Q: The target is tRNA-specific adenosine deaminase: MYPVDIEIIWMCYAVMLANIADLNGDVSVGAVLVYNERLIGCGYNASIKNNDPSAHAEIVALRIGAEVLGNYRLLNTTLYVTLEPCMMCIGAMIHARVYKLVYGAHNKKTEYFSIWNKYIRNDCNHRFVIKSGVLEKICSDQISSFFKIRRRFCRKKIL

The starting design is an 85-residue minibinder: MSKEEAKKRYLEAVEKTLKKVYEELVEEVEDEDLKEFRKGFYEILKRYLLEYASDDPGIEYDPEYFEKMIEELRKFREEYLKKKQ

Structure prediction before any mutation:
């Protein structure tokens, strides 16, 4: 059986967007938003570039998708992101009524989805389908490389 | 960093990424028929991603560009399945 692995295609694009974030000095995360097999939003982490603590790849992609659809409710959409989303981005996806989340790398230090599933999920009136591990090795390597370089550099600065 | 140097570093990062994609999609696959299919799939994907990488970092992307990529990948799959029948 030789399927066209559509999830790999969209995750490859998200990985390419993450490279842009890295070159700008931001955490290497990329995201794409898909509706009816069409790209309607995309983003890369721009928190440092834009001086905006909420400018995560997911938020940028959701904003563009909402403009394209003319609606803040993004029904029947799938969000592909290279890294497991944080609580802010999970909340944004819930408000947007995103249908499906696909992510690559797990956030090993903070497992927001574990906390979400265990303690919060049943109090929400929206749930989404989750798939993880798509291009996981590549996505994980992007994050690890970014933090290794930044960790050495930031030890010399007082913030 | 000059605009030219930033573009060069971006292209190097993209090429490194594409090498890792090939490793995961093709080299790590044990089924020889699936591996052969994935090679053709990868070559199409690589061509489109390299065209994407030729633009300046941060340029807005045309969503119809990726529709062309997906359609070409579907056509490749259809042609591959006909050969196997």
């Amino acid at each position: 059986m030789y399927p066209v692995d559509i999830e790999i295609i969209w995750m490859c694009y998200a990985v390419m967007l993450a490279n842009i974030a890295d070159l700008n000095g931001d955490v290497s995360v990329g995201a794409v938003l898909v509706y009816n097999e069409r790209l309607i939003g995309c983003g890369y982490n721009a928190s440092i570039k834009n001086n905006d603590p909420s400018a995560h790849a997911e938020i940028v992609a959701l904003r563009i998708g909402a403009e394209v659809l003319g609606n803040y409710r993004l029904l029947n959409t799938t969000l592909y992101v290279t890294l497991e989303p944080c609580m802010m981005c999970i909340g944004a996806m819930i408000h947007a009524r995103v249908y499906k989340l696909v992510y690559g790398a797990h956030n090993k230090k903070t497992e927001y989805f574990s906390i979400w599933n265990k303690y919060i999920r049943n109090d929400c009136n929206h749930r989404f389908v989750i798939k993880s591990g798509v291009l996981e090795k590549i996505c994980s390597d992007q994050i690890s490389s970014f933090f290794k370089i930044r960790r050495r550099f930031c030890r010399k600065k007082i913030l | 960093m000059s605009k030219e140097e930033a573009k060069k570093r971006y292209l190097e990062a993209v090429e490194k990424t594409l090498k890792k994609v090939y490793e995961e999609l093709v080299e790590e696959v044990e089924d020889e028929d699936l591996k052969e299919f994935r090679k053709g799939f990868y070559e199409i994907l690589k061509r489109y991603l390299l065209e994407y990488a030729s633009d300046d970092p941060g340029i807005e992307y045309d969503p119809e560009y990726f529709e062309k990529m997906i359609e070409e990948l579907r056509k490749f799959r259809e042609e591959y399945l006909k050969k196997k029948q």

How does it sit on the target?

A: It uses three helices. Helix 1 runs along target M16, N19 and L23 and reaches K137 and I138. Helix 2 covers target I9, C12 and Y13. Helix 3 meets target Y2, W10 and L39 and forms salt bridges with E37 and R38. All structures and outcomes here are model predictions, so experiments might show something different.

Q: What does V14L/P63Q do in the first trial?

A: It ranks worse. Beforehand, V14 in helix 1 rests on target M16, and P63 in helix 3 on target L39. The variant cannot be placed reliably, so contacts cannot show which substitution is responsible.

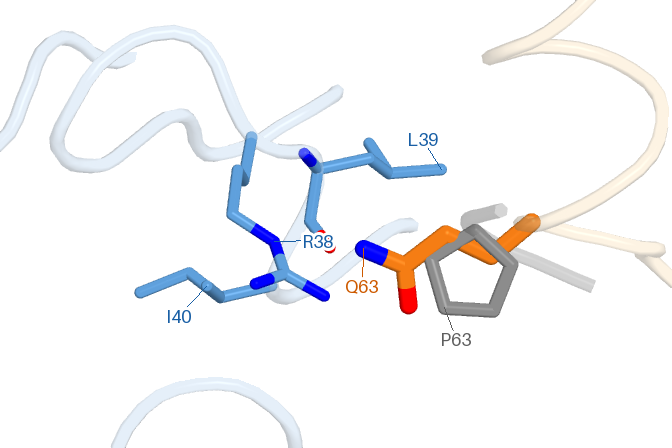
P63Q overlaid on the earlier pose, with the old side chain gray, the new one orange, and target R38, L39 and I40 blue. Here and below, any dashes link polar atoms that lie close in one sampled model; a bond that most other predictions lack is treated as absent in the text.

Q: What about K20E/F66Y?

A: The ranking is essentially unchanged. In helix 1, E20 replaces a salt bridge to target D141 with a like-charge pairing. In helix 3, Y66 keeps target Y13 and L39 but loses W10. New contacts from binder Y61 to target G41, I64 and V68 may compensate. The start remains the working design.

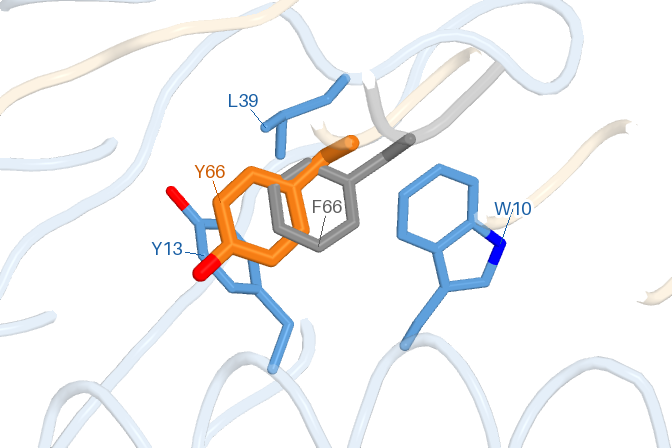
F66Y beside target W10, Y13 and L39.

Q: And A6K/F37Y?

A: The modelled interface improves, and this becomes the working design. Position 6 in helix 1 only grazes the target either way. In helix 2, F37 brushes target Y2 and P3, whereas Y37 hydrogen-bonds to target D5. The added hydroxyl plausibly helps, though the substitutions are not tested separately.

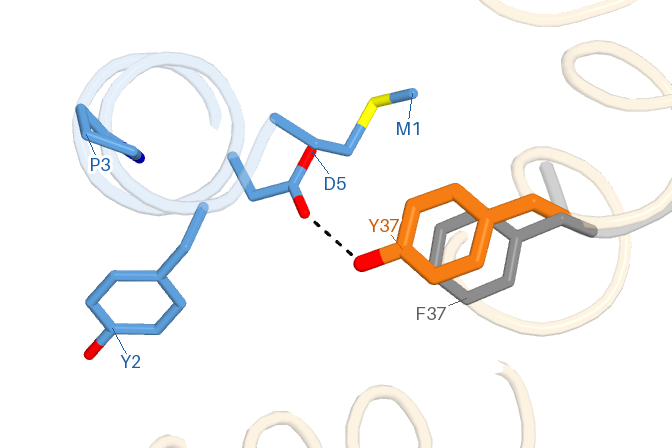
F37Y with target M1, Y2, P3 and D5.

Q: How does L34A/I70V fare?

A: It ranks worse. Position 34 in helix 2 loses its faint touch on target M1, and position 70 in helix 3 trades target I6 and I9 for W10. Binder L25 also shifts from target I8 to V4. The smaller side chains may fill this hydrophobic surface less well.

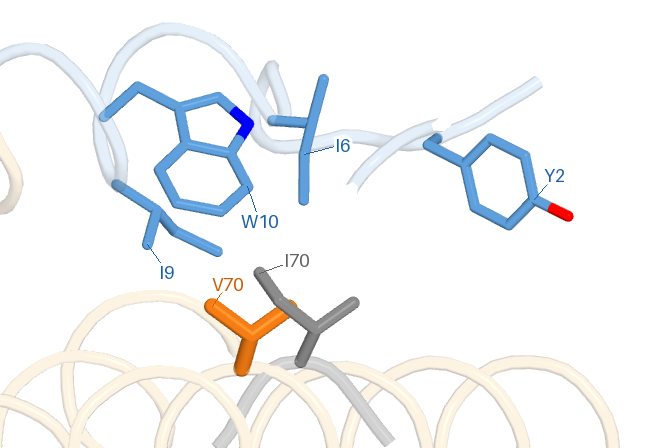
I70V among target I6, I9 and W10.

Q: What happens with Y37R/I59M?

A: The modelled interface deteriorates sharply, leaving no dependable pose. Binder I59, in a loop, has no stable contact beforehand, while Y37 bonds to target D5. Losing the tyrosine is the likelier cause, even though arginine could in principle pair with aspartate.

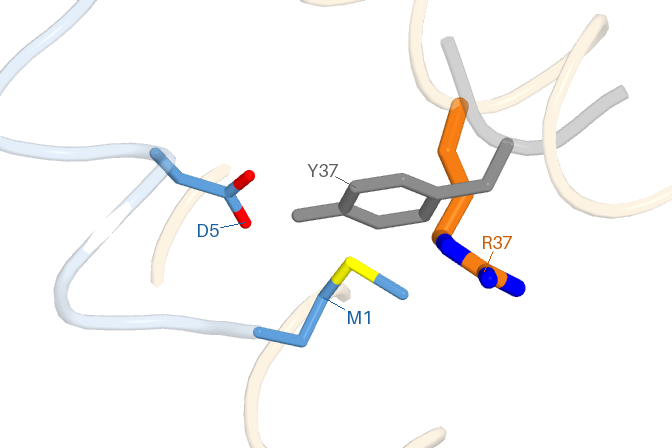
Y37R superimposed on the earlier pose, near target M1 and D5.

Q: And F41M alone?

A: This ranks worse. F41 in helix 2 lies against target D5 and I9, while methionine only skims I9. Binder Y52 and F66 also lose contact with target Y13 and W10, respectively. Despite new loop contacts, the site appears to prefer a broad, rigid ring.

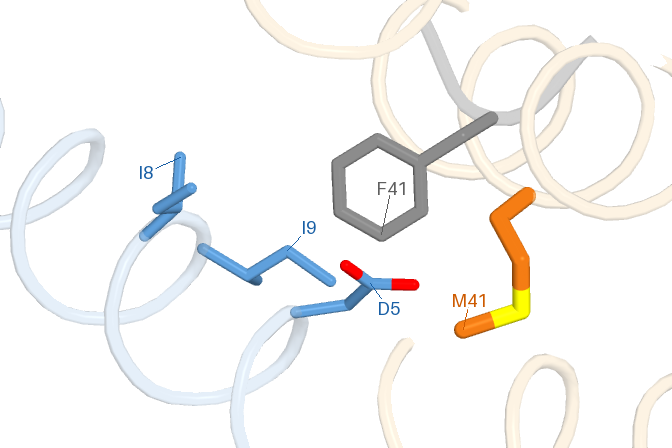
F41M next to target D5, I8 and I9.

Q: What does E28D do?

A: The ranking holds about level, and the working design stays. The shorter side chain in helix 1 gives up its salt bridge to target K137, suggesting that this pairing contributes little.

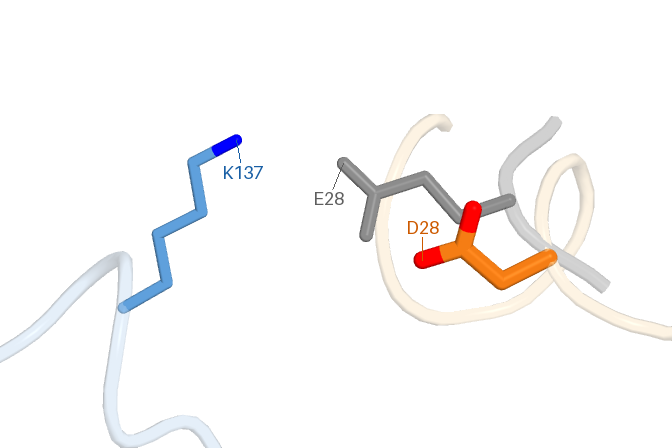
E28D and target K137.

Q: How about V14L/K20E?

A: It ranks far worse, and its placement is uncertain. Beforehand, V14 contacts target M16, while K20 only brushes target I138 and D141. K20E is tolerated alongside F66Y, but both V14L variants fare poorly, hinting that leucine fits badly against M16.

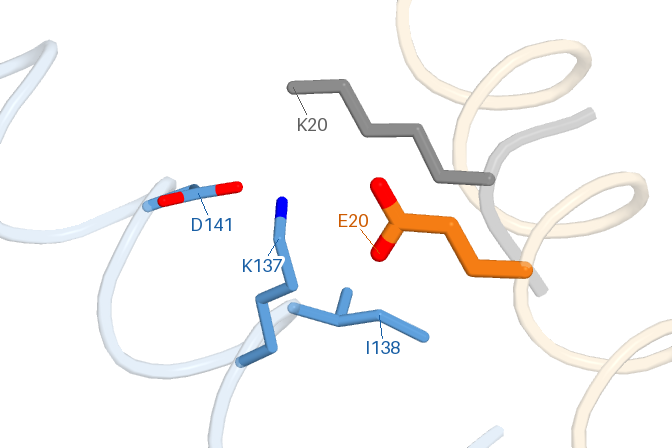
K20E near target K137, I138 and D141.

Q: What comes of A13P/R77K?

A: The modelled interface deteriorates, with no trustworthy pose. In the working design, A13 sits against target N19, and R77 in helix 3 against target Y2. Proline may distort helix 1, and lysine lacks arginine's flat group for lying on a ring; either could matter.

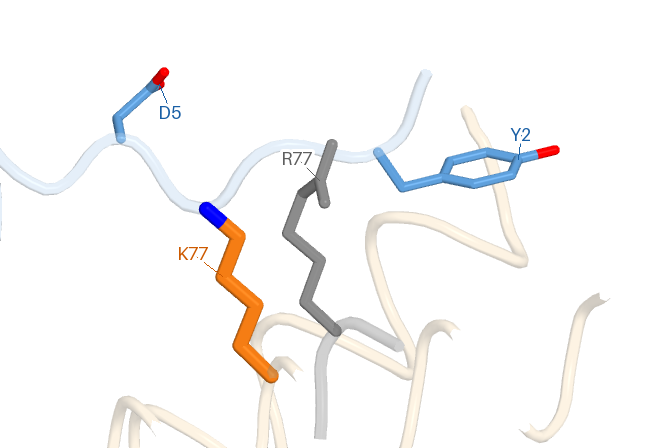
R77K with target Y2 and D5.

Q: And R9K/M69F?

A: That pair ranks worse. Position 9 in helix 1 grazes target L23 before and after. In helix 3, M69 scarcely reaches target I9, whereas F69 presses on I9 and Y13. Packing increases, so the contacts do not explain the result.

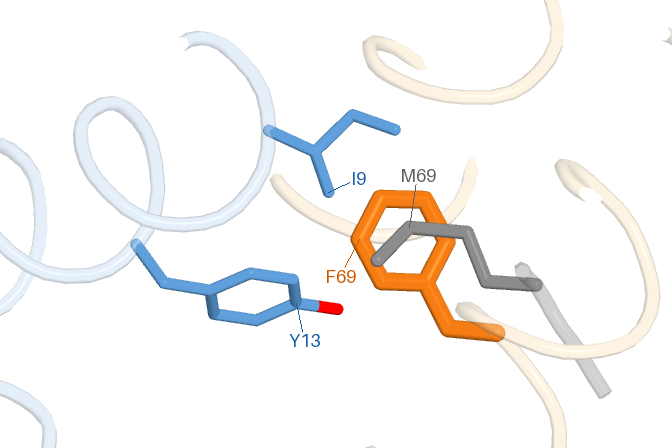
M69F beside target I9 and Y13.

Q: What about E24K/F66M?

A: It ranks worse. Reversing the charge at position 24 in helix 1 removes contact with target L135 and I138, perhaps through repulsion from target K137. Binder M66 keeps target Y13 and L39 but loses W10. F66Y loses W10 too without an overall penalty, so that loss alone seems insufficient.

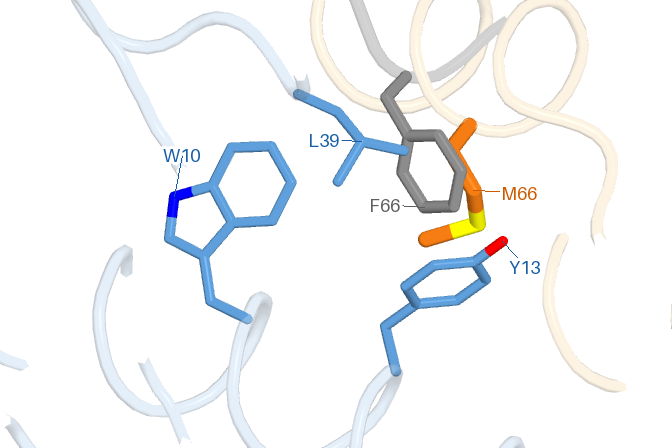
F66M among target W10, Y13 and L39.

Q: How does R38F/M69V do?

A: The modelled interface deteriorates greatly. Beforehand, binder R38 in helix 2 lightly touches target V4 and I8, as M69 does target I9. With such marginal contacts and no reliable new pose, the cause is unclear.

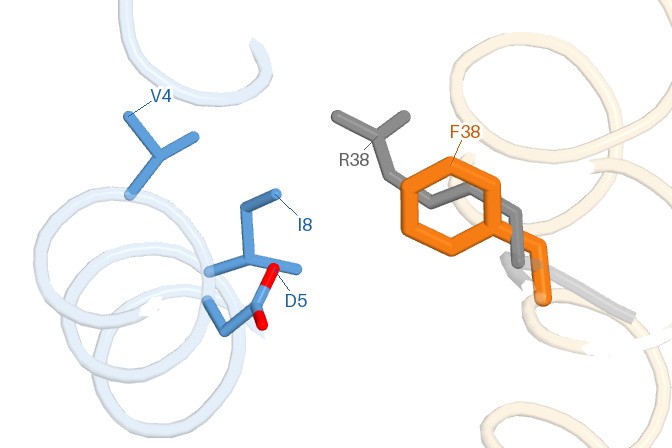
Binder R38F overlaid on the earlier pose, near target V4, D5 and I8.

Q: And V14Y/Y37R?

A: This ranks far worse and cannot be positioned with confidence. Tyrosine may crowd target M16 where valine fits, and arginine replaces the ring that bonds to target D5. Both readings agree with earlier trials, but neither is isolated.

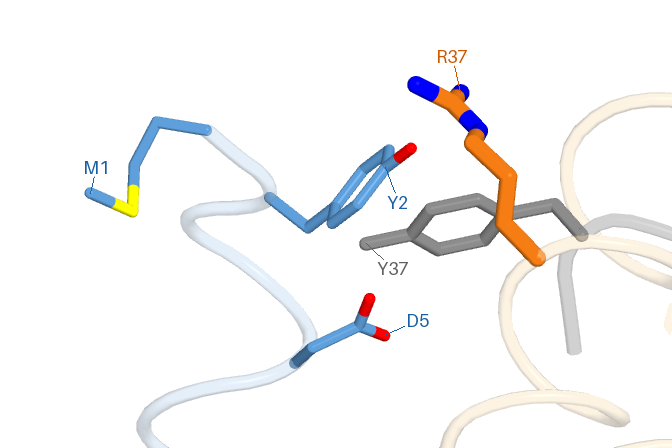
Y37R with target M1, Y2 and D5.

Q: What does R9K/Y37N give?

A: A far worse ranking, without a settled pose. Binder R9 hardly meets target L23, so suspicion falls on position 37. Asparagine can form hydrogen bonds, but may be too short to reach target D5 as tyrosine does.

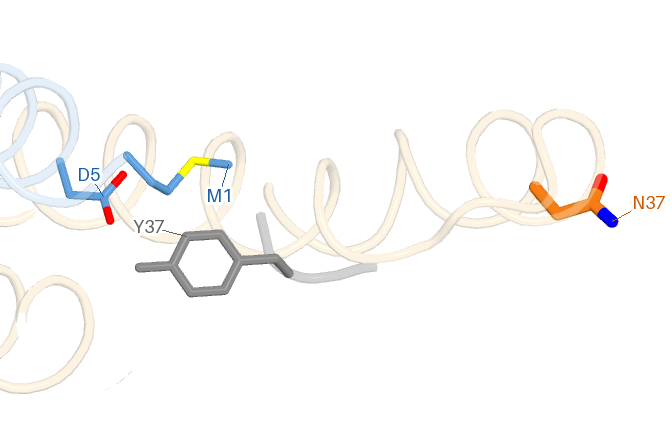
Y37N laid over the earlier pose, beside target M1 and D5.

Q: How about L25Y/P63E?

A: It ranks far better and becomes the working design. In helix 1, Y25 keeps leucine's contact with target I8 and adds a hydrogen bond to D5. Binder E63 forms a salt bridge with target R38, which proline only brushes. Binder E24 also gains hydrogen bonds to the backbone of target E136 and K137, while binder T17 and L18 leave target M16. Both substitutions plausibly contribute.

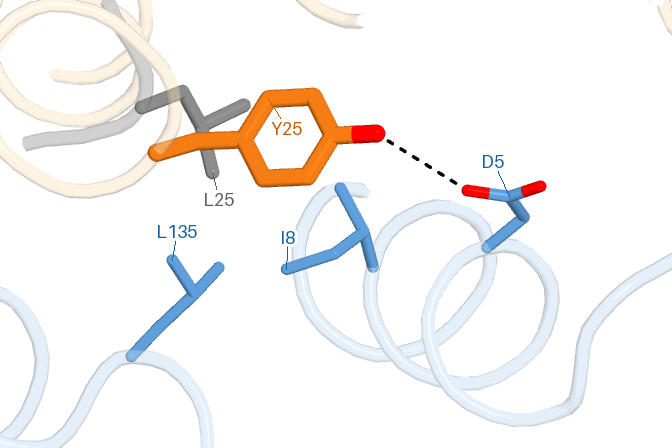
L25Y with target D5, I8 and L135.

Q: And E63D?

A: The modelled interface improves, and the substitution is kept. Aspartate retains the salt bridge to target R38 and also nestles against L39. Its shorter side chain probably suits the close spacing here.

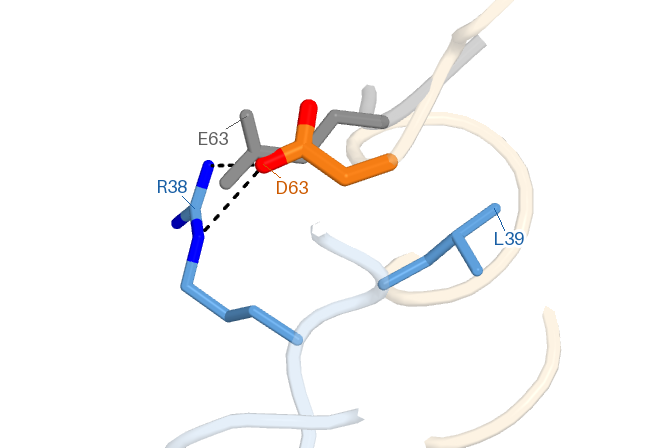
E63D beside target R38 and L39.

Q: Which design is best overall?

A: The one carrying A6K/L25Y/F37Y/P63D, which ranks far better than the start and has a confidently predicted interface: MSKEEKKKRYLEAVEKTLKKVYEEYVEEVEDEDLKEYRKGFYEILKRYLLEYASDDPGIEYDDEYFEKMIEELRKFREEYLKKKQ

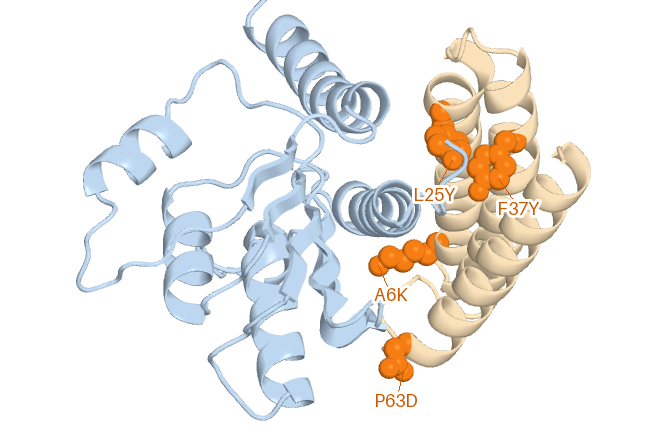
The final complex, with the target pale blue, the binder pale orange, and side chains that differ from the start as orange spheres.

Q: What does this target want from a binder?

A: The predictions favor a hydrophobic core with well-placed polar groups around it. Binder F41, L45, L49, F66 and I70 cover the target helix bearing I9, W10, Y13 and M16, with phenylalanine preferred over methionine at 41. They also favor tyrosines at binder 25 and 37, although each arrives with another substitution. In the final model, Y25 bonds to target D5, and Y37 now bonds to the backbone of target Y2 and P3. At binder 63, an acid suits target R38, with aspartate ahead of glutamate.

Paired substitutions suggest, less firmly, keeping binder A13 and V14 compact, E24 acidic and I70 full-sized. They argue against proline within helix 1, extra bulk at 14, and arginine or asparagine at 37. The salt bridge from binder E28 appears dispensable, and extra packing alone does not guarantee stronger predicted binding.